The target is a nucleoside deaminase from Bacillales.

Target sequence: MNQKDYMQTAIDLASKNVRMTKGTPFGAVIVKDGEIIASGANDVHIIHDPTAHAEIQAIRQACEKLGREILDDCELYASGEPCSMCLGAIHWAGFKAVYFAADMDVSVKEGLTVTREPGSIPVKQLDMEGHEEEPFVLWRQLESNTTK

Starting antibody Fv, with heavy (H:) and light (L:) chains each numbered sequentially: VH: DVQLQESGPSLVKPSQTLSLTCSVTGDSISSDFWSWIRKFPGNRLEYMGYVLSTGLAFYNPSLKSRISITRDTSKNQYYLDLNSVTTEDTATYYCANIDLDYWGQGTLVTVSA VL: DIVLTQSPATLSVTPGNSVSLSCRASQSVSKLLHWYQQKSHESPRLLIKFANTLASGIPSRFSGSGSGTDFTLSINSVETEDFGMYFCQQWYSNPPTFGGGTKLEIK

Predicted complex (target, then binder):
Amino acid sequence: MNQKDYMQTAIDLASKNVRMTKGTPFGAVIVKDGEIIASGANDVHIIHDPTAHAEIQAIRQACEKLGREILDDCELYASGEPCSMCLGAIHWAGFKAVYFAADMDVSVKEGLTVTREPGSIPVKQLDMEGHEEEPFVLWRQLESNTTK
Amino acid sequence: DVQLQESGPSLVKPSQTLSLTCSVTGDSISSDFWSWIRKFPGNRLEYMGYVLSTGLAFYNPSLKSRISITRDTSKNQYYLDLNSVTTEDTATYYCANIDLDYWGQGTLVTVSA
Amino acid sequence: DIVLTQSPATLSVTPGNSVSLSCRASQSVSKLLHWYQQKSHESPRLLIKFANTLASGIPSRFSGSGSGTDFTLSINSVETEDFGMYFCQQWYSNPPTFGGGTKLEIK
Repeated sequence: MNQKDYMQTAIDLASKNVRMTKGTPFGAVIVKDGEIIASGANDVHIIHDPTAHAEIQAIRQACEKLGREILDDCELYASGEPCSMCLGAIHWAGFKAVYFAADMDVSVKEGLTVTREPGSIPVKQLDMEGHEEEPFVLWRQLESNTTK
Repeated sequence: DVQLQESGPSLVKPSQTLSLTCSVTGDSISSDFWSWIRKFPGNRLEYMGYVLSTGLAFYNPSLKSRISITRDTSKNQYYLDLNSVTTEDTATYYCANIDLDYWGQGTLVTVSA
Repeated sequence: DIVLTQSPATLSVTPGNSVSLSCRASQSVSKLLHWYQQKSHESPRLLIKFANTLASGIPSRFSGSGSGTDFTLSINSVETEDFGMYFCQQWYSNPPTFGGGTKLEIK
């Protein structure tokens, strides 16, 4: 299979998702060493999970299959342009490369919610009088106890 | 007007490979995704698996590594191979699209010595 | 696997009467449950998709309801061509599974 075949597979999964679940038209595959090792579709409306985007689902499956959190030897193929949430997850996974097919304007034209405006939710730091550091002290202690 | 038709042997011996063909007319197999389903004696239906346009397949875990579903777009056909059959694989085999709204007529395959 | 339990196993009805067929799932399948009819010597025919959406070309005397674990297929004023087997099918999770069927027969 080549890159167009991987992307067509992601597109097929998007189409299947619409047909079989009435879900949004998004699919993704993860490729390692020329093989598709994981896949996902948008399950947000089915399992009631706002993070269950196709890319997130595929990342979770790949990480479980490989037993690791970093996918730097993998490529991600997404049928639609990843949203800001999915780009964040992609960054943490550290993919070798990421490809997408339909740009975000295609989704917007169809009336799909493809992103939430950042910065509209108040994000406030609470003063916990230093108690907020207690877990980090425990973390430091744990690393001292688990060194080689 | 999409039509599906199963073809292949009606009798297979135990331990052999059951091989069936689904011929699709009225549309290209590249425009849909394709399934195999079987119905055992006693009216129990089992979904066997599907294949996407690129050849990526899903297989029912109950069939483990015995099953393979493949396609030939130049012949507008897709195929079922089921290895190491036993008498428990005796069933009517159907091809269908992934939505399960277009079905073939079904073909009875008997596994018997 | 998600088990679908259909009841009754057999339902005898006089044409013109109405009936309801039950399908109960072993866990929630949301609305991803579908109904099929299969007559003798025929392949299955899709009747209802997504619990309550009538498939193309299916008479309006058929209807479906339910969500989660409890689903019903209703046939209003049964006609002679309606006799046969009825199956529910889920594709909430892999593998998709079918119920054991309800036989609708003439009384």

None of these antibodies has been made or tested, so every structure and binding effect is a prediction.

## Trial 1: H:S53→P

Predicted affinity following H:S53→P turns out far lower. In the starting sequence, the first parent, this CDR-H2 serine hydrogen-bonds to target D12 through both its side chain and its backbone. Proline has neither a hydroxyl nor a backbone NH, which may be why the variant cannot be placed reliably on the target. The change is dropped.

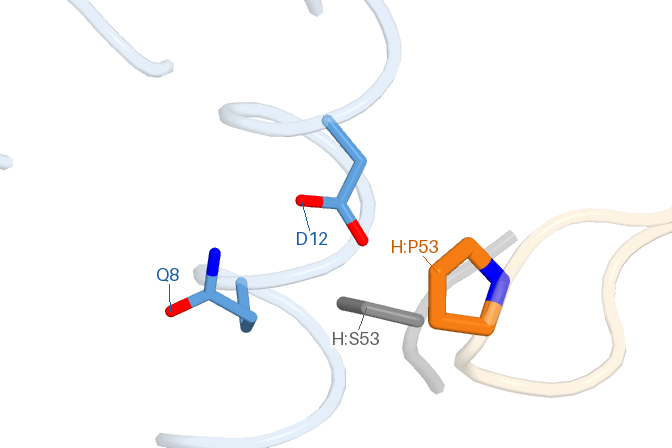
H:S53→P beside target Q8 and D12, with the old side chain gray, the new one orange and target residues blue. Only one of the repeated predictions is pictured each time, with dashes for its possible hydrogen bonds; the description keeps to bonds found in a majority of the models.

## Trial 2: H:F33→P

Set against the parent sequence, the H:F33→P variant is predicted to bind far more weakly. The CDR-H1 phenylalanine lies across D12, S15 and K16 on a target helix. Proline removes that broad surface and may distort the backbone as well. No convincing binding arrangement emerges, and phenylalanine stays.

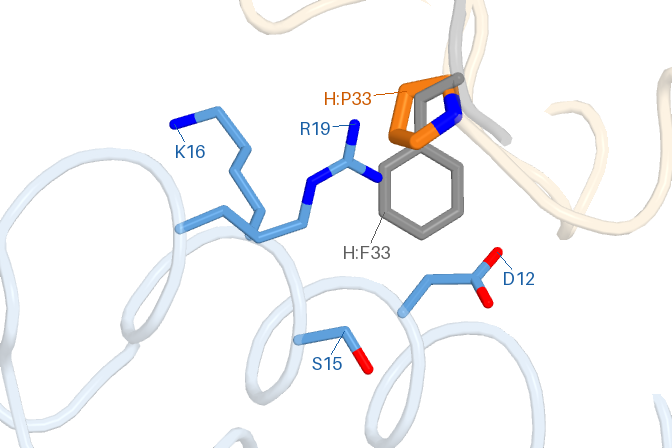
H:F33→P overlaid on the parent's pose, near target D12, S15 and K16.

## Trial 3: H:F33→Y

According to the prediction, the H:F33→Y variant binds worse than the parent sequence. Tyrosine still rests against target D12 and S15 and adds a hydrogen bond to D12, but it loses K16. Accommodating the hydroxyl may shift the ring, costing more than the new bond returns. The change is not kept.

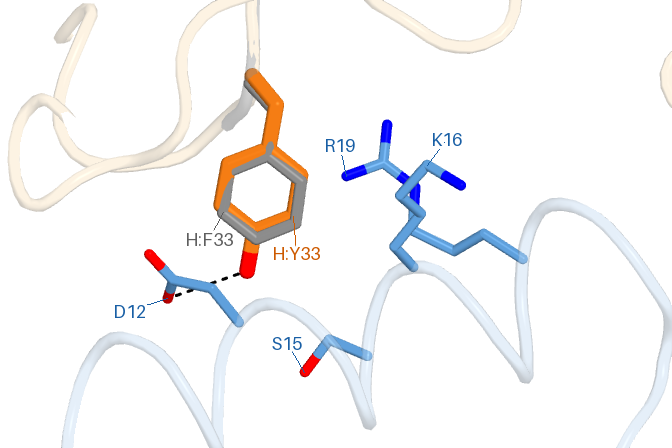
H:F33→Y with target D12, S15, K16 and R19.

## Trial 4: H:D99→N + L:Y92→F

For H:D99→N + L:Y92→F, computed affinity shows no real departure from the parent sequence. In CDR-H3, neutral asparagine keeps contact with target M20 but gives up aspartate's salt bridge to R19. In CDR-L3, phenylalanine reaches target I47 as well as I46. Elsewhere, H:I98 gains target M20 and H:T54 loses D5. Either the salt bridge matters little or the new packing offsets its loss. The parent sequence stands.

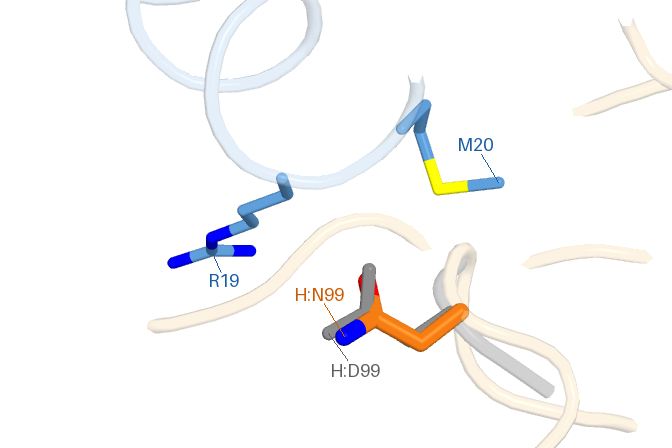
H:D99→N with target R19 and M20.

## Trial 5: H:L52→F + H:T54→H

Modelled binding for H:L52→F + H:T54→H shows a large loss relative to the parent sequence. In CDR-H2, the leucine sits against target D12 and L13, while the threonine touches D5 and Q8 and hydrogen-bonds to T9. Two bulkier rings may crowd this helix face, but the variant's placement is too uncertain to tell, and neither change is isolated. Both are discarded.

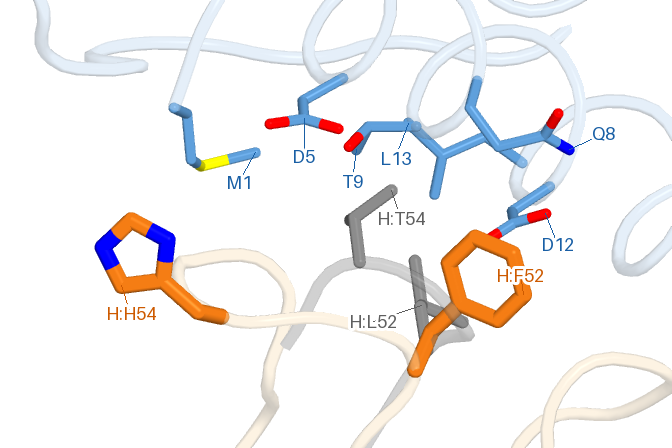
H:L52→F + H:T54→H overlaid on the parent's pose, near target D5, Q8, T9, D12 and L13.

## Trial 6: H:D99→E + L:Y92→R

Predicted affinity after H:D99→E + L:Y92→R comes out higher. Glutamate retains the salt bridge to target R19 and the contact with M20, while arginine takes over tyrosine's contact with I46. H:I98 gains target M20, whereas H:T54 loses D5, H:L56 loses T9 and L:F50 loses T21.

These contacts do not readily explain the gain. Glutamate's extra length might suit the salt bridge, but neither change can be credited alone. Both enter the new parent sequence.

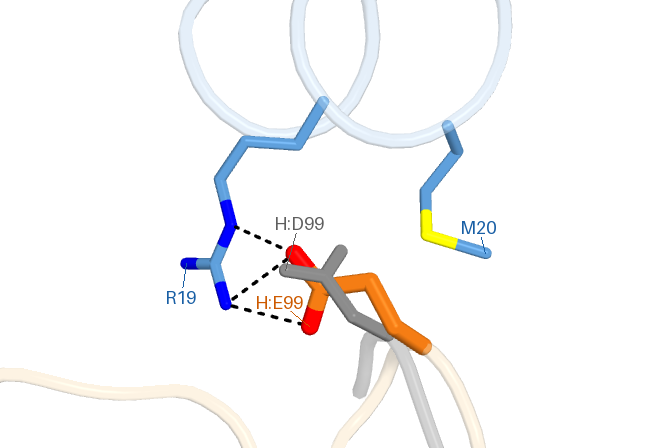
H:D99→E with target R19 and M20.

## Trial 7: H:S53→P + L:W91→T

Compared with the new parent sequence, H:S53→P + L:W91→T is expected to bind far more weakly. Proline again removes the groups that bond to target D12, and threonine replaces the large CDR-L3 ring lying against M20. No dependable complex emerges. Since proline alone has a similar effect in trial 1, the pair says little about H:S53's light-chain partner in this trial, L:W91. Neither change is kept.

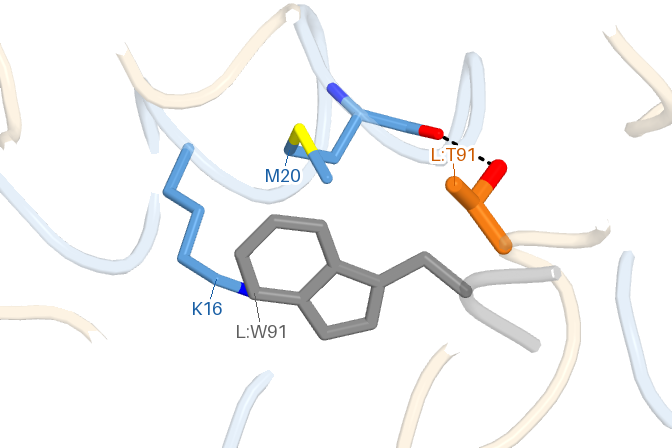
L:W91→T with target K16 and M20.

## Trial 8: H:F33→R

The prediction has H:F33→R binding far worse than the parent sequence. A flexible, positive side chain replaces the ring covering target D12, S15 and K16. Arginine could in principle pair with D12, but nearby K16 and R19 may repel it. The variant finds no clear seat on the target and is set aside.

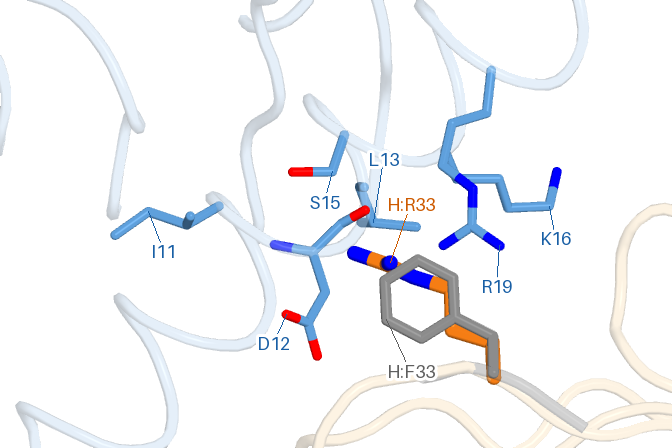
H:F33→R overlaid on the parent's pose, near target D12, S15, K16 and R19.

## Trial 9: H:F33→S + L:T53→E

With H:F33→S + L:T53→E, computed affinity declines steeply from the parent sequence. Serine holds none of phenylalanine's contacts with target D12, S15 and K16. In CDR-L2, where threonine makes no lasting contact, glutamate forms a salt bridge to target K22.

Other contacts shift too. H:L56, H:E99 and L:F50 gain packing against target T9, R19 and T21 respectively, but target D12 loses its contact with H:L52 and its bond to the H:S53 backbone, and L:R92 leaves I46. The missing ring probably outweighs the new charge pair, and both changes are dropped.

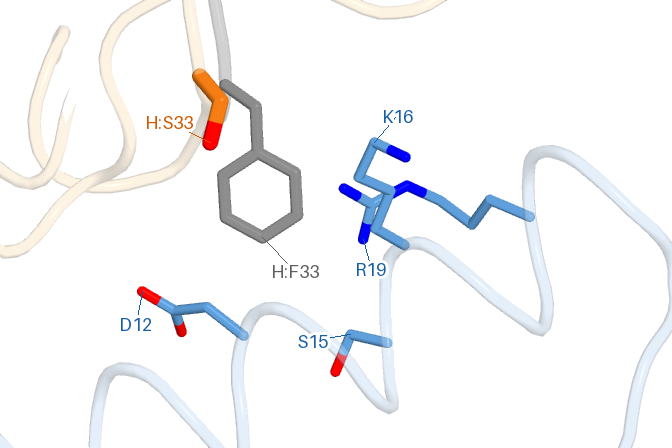
H:F33→S with target D12, S15, K16 and R19.

## Trial 10: H:L56→Y

Modelled binding for H:L56→Y shows a gain over the parent sequence. In the parent, this CDR-H2 leucine touches only I36, on a target strand. Tyrosine keeps I36 and also reaches T9 on the helix, while H:T54 regains target D5. The longer aromatic side chain seems to help by spanning strand and helix together. The change joins the parent sequence.

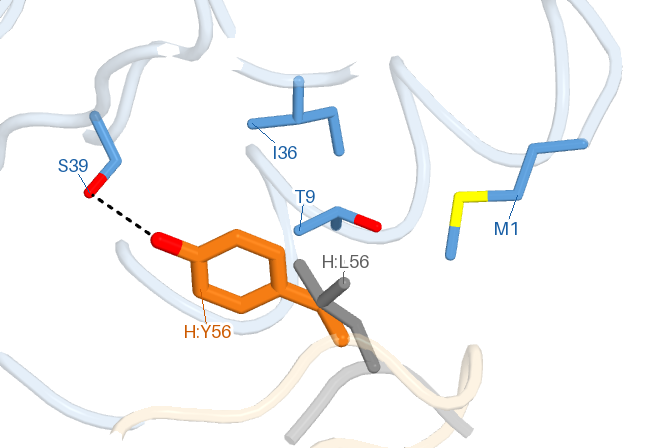
H:L56→Y with target M1, T9, I36 and S39.

## Trial 11: H:Y50→W + H:S53→A

Predicted affinity following H:Y50→W + H:S53→A is lower than the updated parent's. In CDR-H2, tryptophan lies against target K16 as tyrosine does, but alanine only grazes D12 and makes neither of serine's hydrogen bonds. H:Y56 picks up target S39, and H:T54 loses D5. The lost bonds are the likeliest cause, though tryptophan's bulk may contribute. The parent sequence is retained.

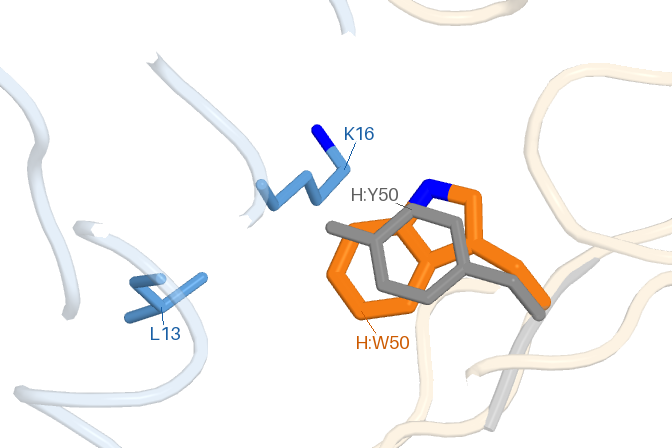
H:Y50→W with target L13 and K16.

## Trial 12: L:L32→S

Next to the parent sequence, the L:L32→S variant is predicted to bind more weakly. The CDR-L1 leucine nestles against target T21 and I46, whereas serine makes no persistent contact. A short polar side chain apparently cannot cover the threonine methyl and isoleucine surface on offer here. Leucine stays.

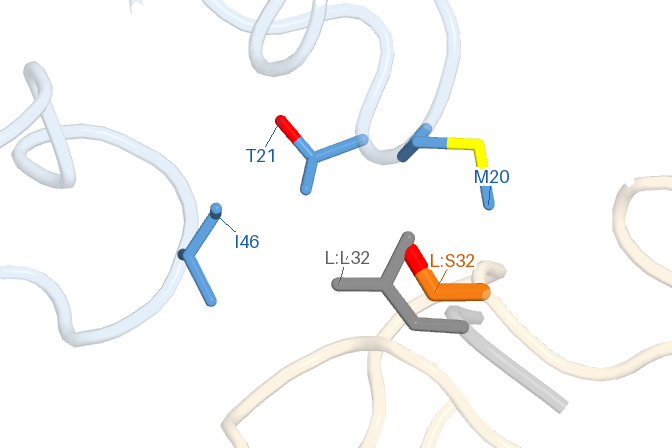
L:L32→S with target M20, T21 and I46.

## Trial 13: H:F33→G + H:Y50→N

By the prediction, H:F33→G + H:Y50→N binds far worse than the parent sequence. Both original rings touch target K16, and H:F33 also covers D12 and S15. Lysine's long hydrocarbon stem is a good partner for aromatic rings, and glycine and asparagine probably leave it bare. The variant has no trustworthy bound structure and is rejected.

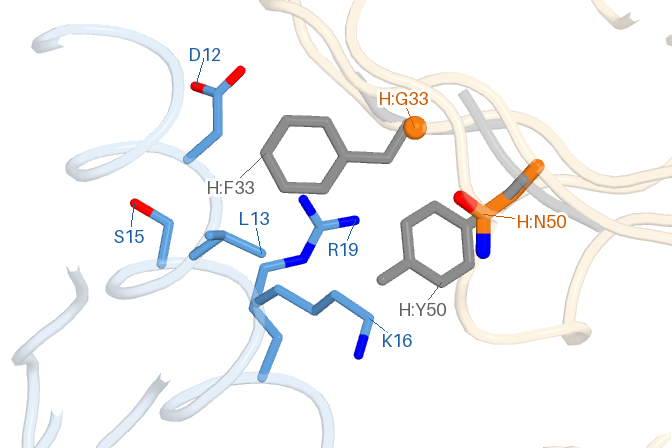
H:F33→G + H:Y50→N overlaid on the parent's pose, near target D12, S15 and K16.

## Trial 14: H:F33→H + H:E99→D

For H:F33→H + H:E99→D, computed affinity falls sharply from the parent sequence. Histidine keeps target D12 but loses S15 and K16. The restored aspartate still pairs with R19 but lacks glutamate's contact with M20. CDR-H2 also loosens: H:L52 leaves target D12, H:S53 loses its backbone bond to D12, and H:T54 leaves D5. A smaller, more polar ring seems a poor substitute for phenylalanine, although the reversion may share the cost. Neither change is carried forward.

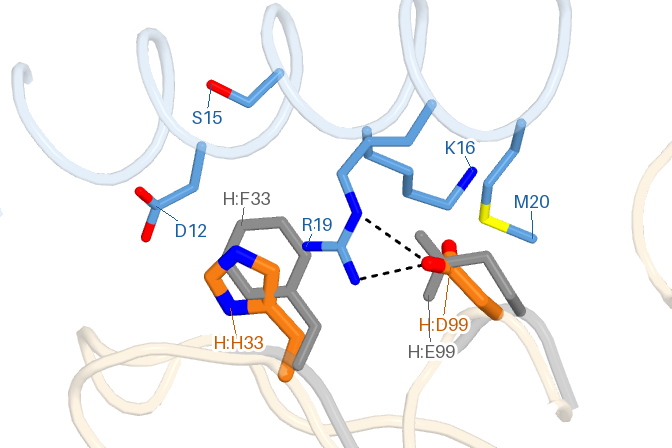
H:F33→H + H:E99→D with target D12, S15, K16, R19 and M20.

## Trial 15: H:L52→N + H:I98→E

When binding is modelled for H:L52→N + H:I98→E, the result is a large loss against the parent sequence. The leucine contacts target D12 and L13, and the CDR-H3 isoleucine contacts K16 and M20. Glutamate might look like a partner for K16, but burying polar groups means stripping away their water, a plausible penalty at either site. The variant's position on the target is unresolved, and the pair is dropped.

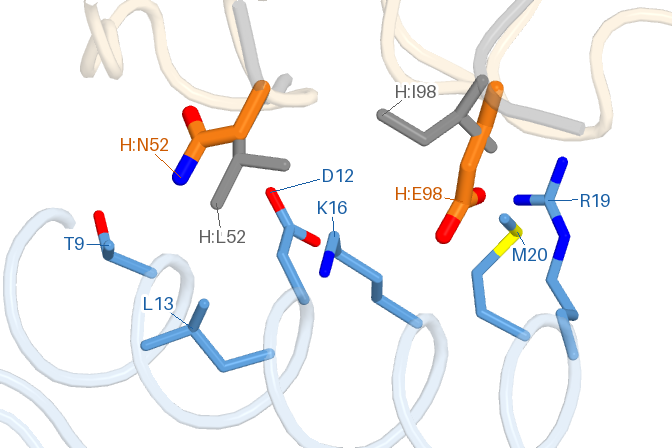
H:L52→N + H:I98→E overlaid on the parent's pose, near target D12, L13, K16 and M20.

## Trial 16: H:Y50→F + H:L52→P

Predicted affinity after H:Y50→F + H:L52→P turns out far lower. Phenylalanine preserves the contact with target K16, while proline keeps D12 but loses L13. H:T54 loses target D5 and gains a backbone hydrogen bond to D12, and H:Y56 reaches M1 and bonds to the backbone of I36. Proline may reshape CDR-H2 at a cost these new contacts cannot repay, though the missing tyrosine hydroxyl could also matter. The parent sequence stands.

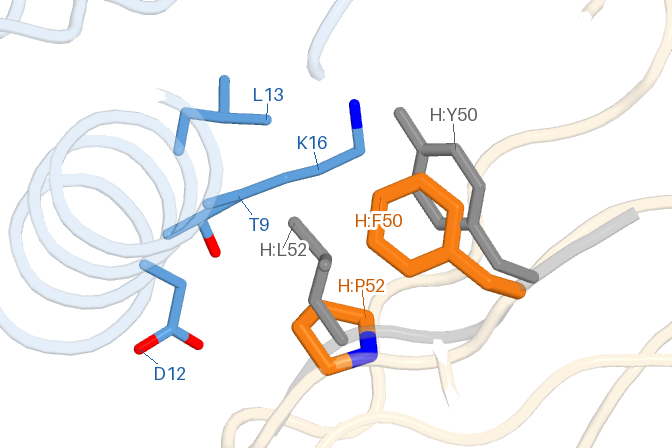
H:Y50→F + H:L52→P with target T9, D12, L13 and K16.

## The resulting design

The best design carries H:L56→Y + H:D99→E + L:Y92→R. It is predicted to bind far better than the starting antibody, with moderate confidence in the modelled interface.

Final sequence: VH: DVQLQESGPSLVKPSQTLSLTCSVTGDSISSDFWSWIRKFPGNRLEYMGYVLSTGYAFYNPSLKSRISITRDTSKNQYYLDLNSVTTEDTATYYCANIELDYWGQGTLVTVSA VL: DIVLTQSPATLSVTPGNSVSLSCRASQSVSKLLHWYQQKSHESPRLLIKFANTLASGIPSRFSGSGSGTDFTLSINSVETEDFGMYFCQQWRSNPPTFGGGTKLEIK

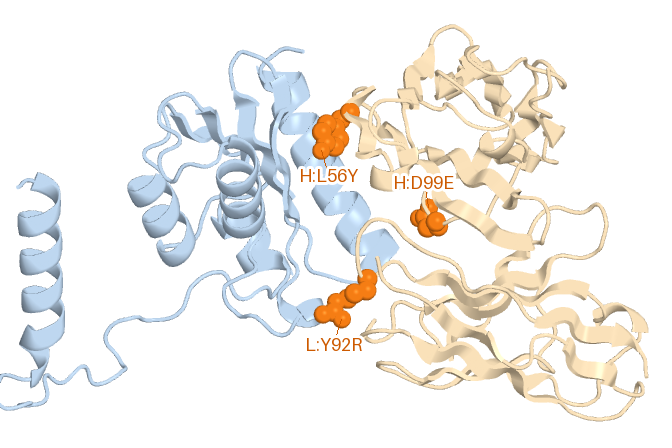
The final complex, with the target pale blue, the antibody pale orange and the side chains changed from the start as orange spheres.

## What this target wants

The predictions favor nonpolar packing along the target helix around D12, L13 and K16, secured by a few polar bonds. Phenylalanine at H:33 is the clearest preference, since even tyrosine fares worse. Serine at H:53 supplies the hydrogen bonds to target D12. H:Y50, H:L52, H:T54 and H:I98 also appear worth keeping, though that evidence comes from paired changes.

Around this core, the predictions favor tyrosine at H:56 to span target T9 and I36, and leucine at L:32 to cover T21 and I46. Glutamate at H:99, facing target R19, and arginine at L:92, against I46, are favored as a pair.

They argue against proline at H:33 or H:53 and probably H:52, and against swapping the core's nonpolar side chains for small or polar ones. In these trials, a new hydrogen bond or salt bridge does not make up for lost packing on the helix.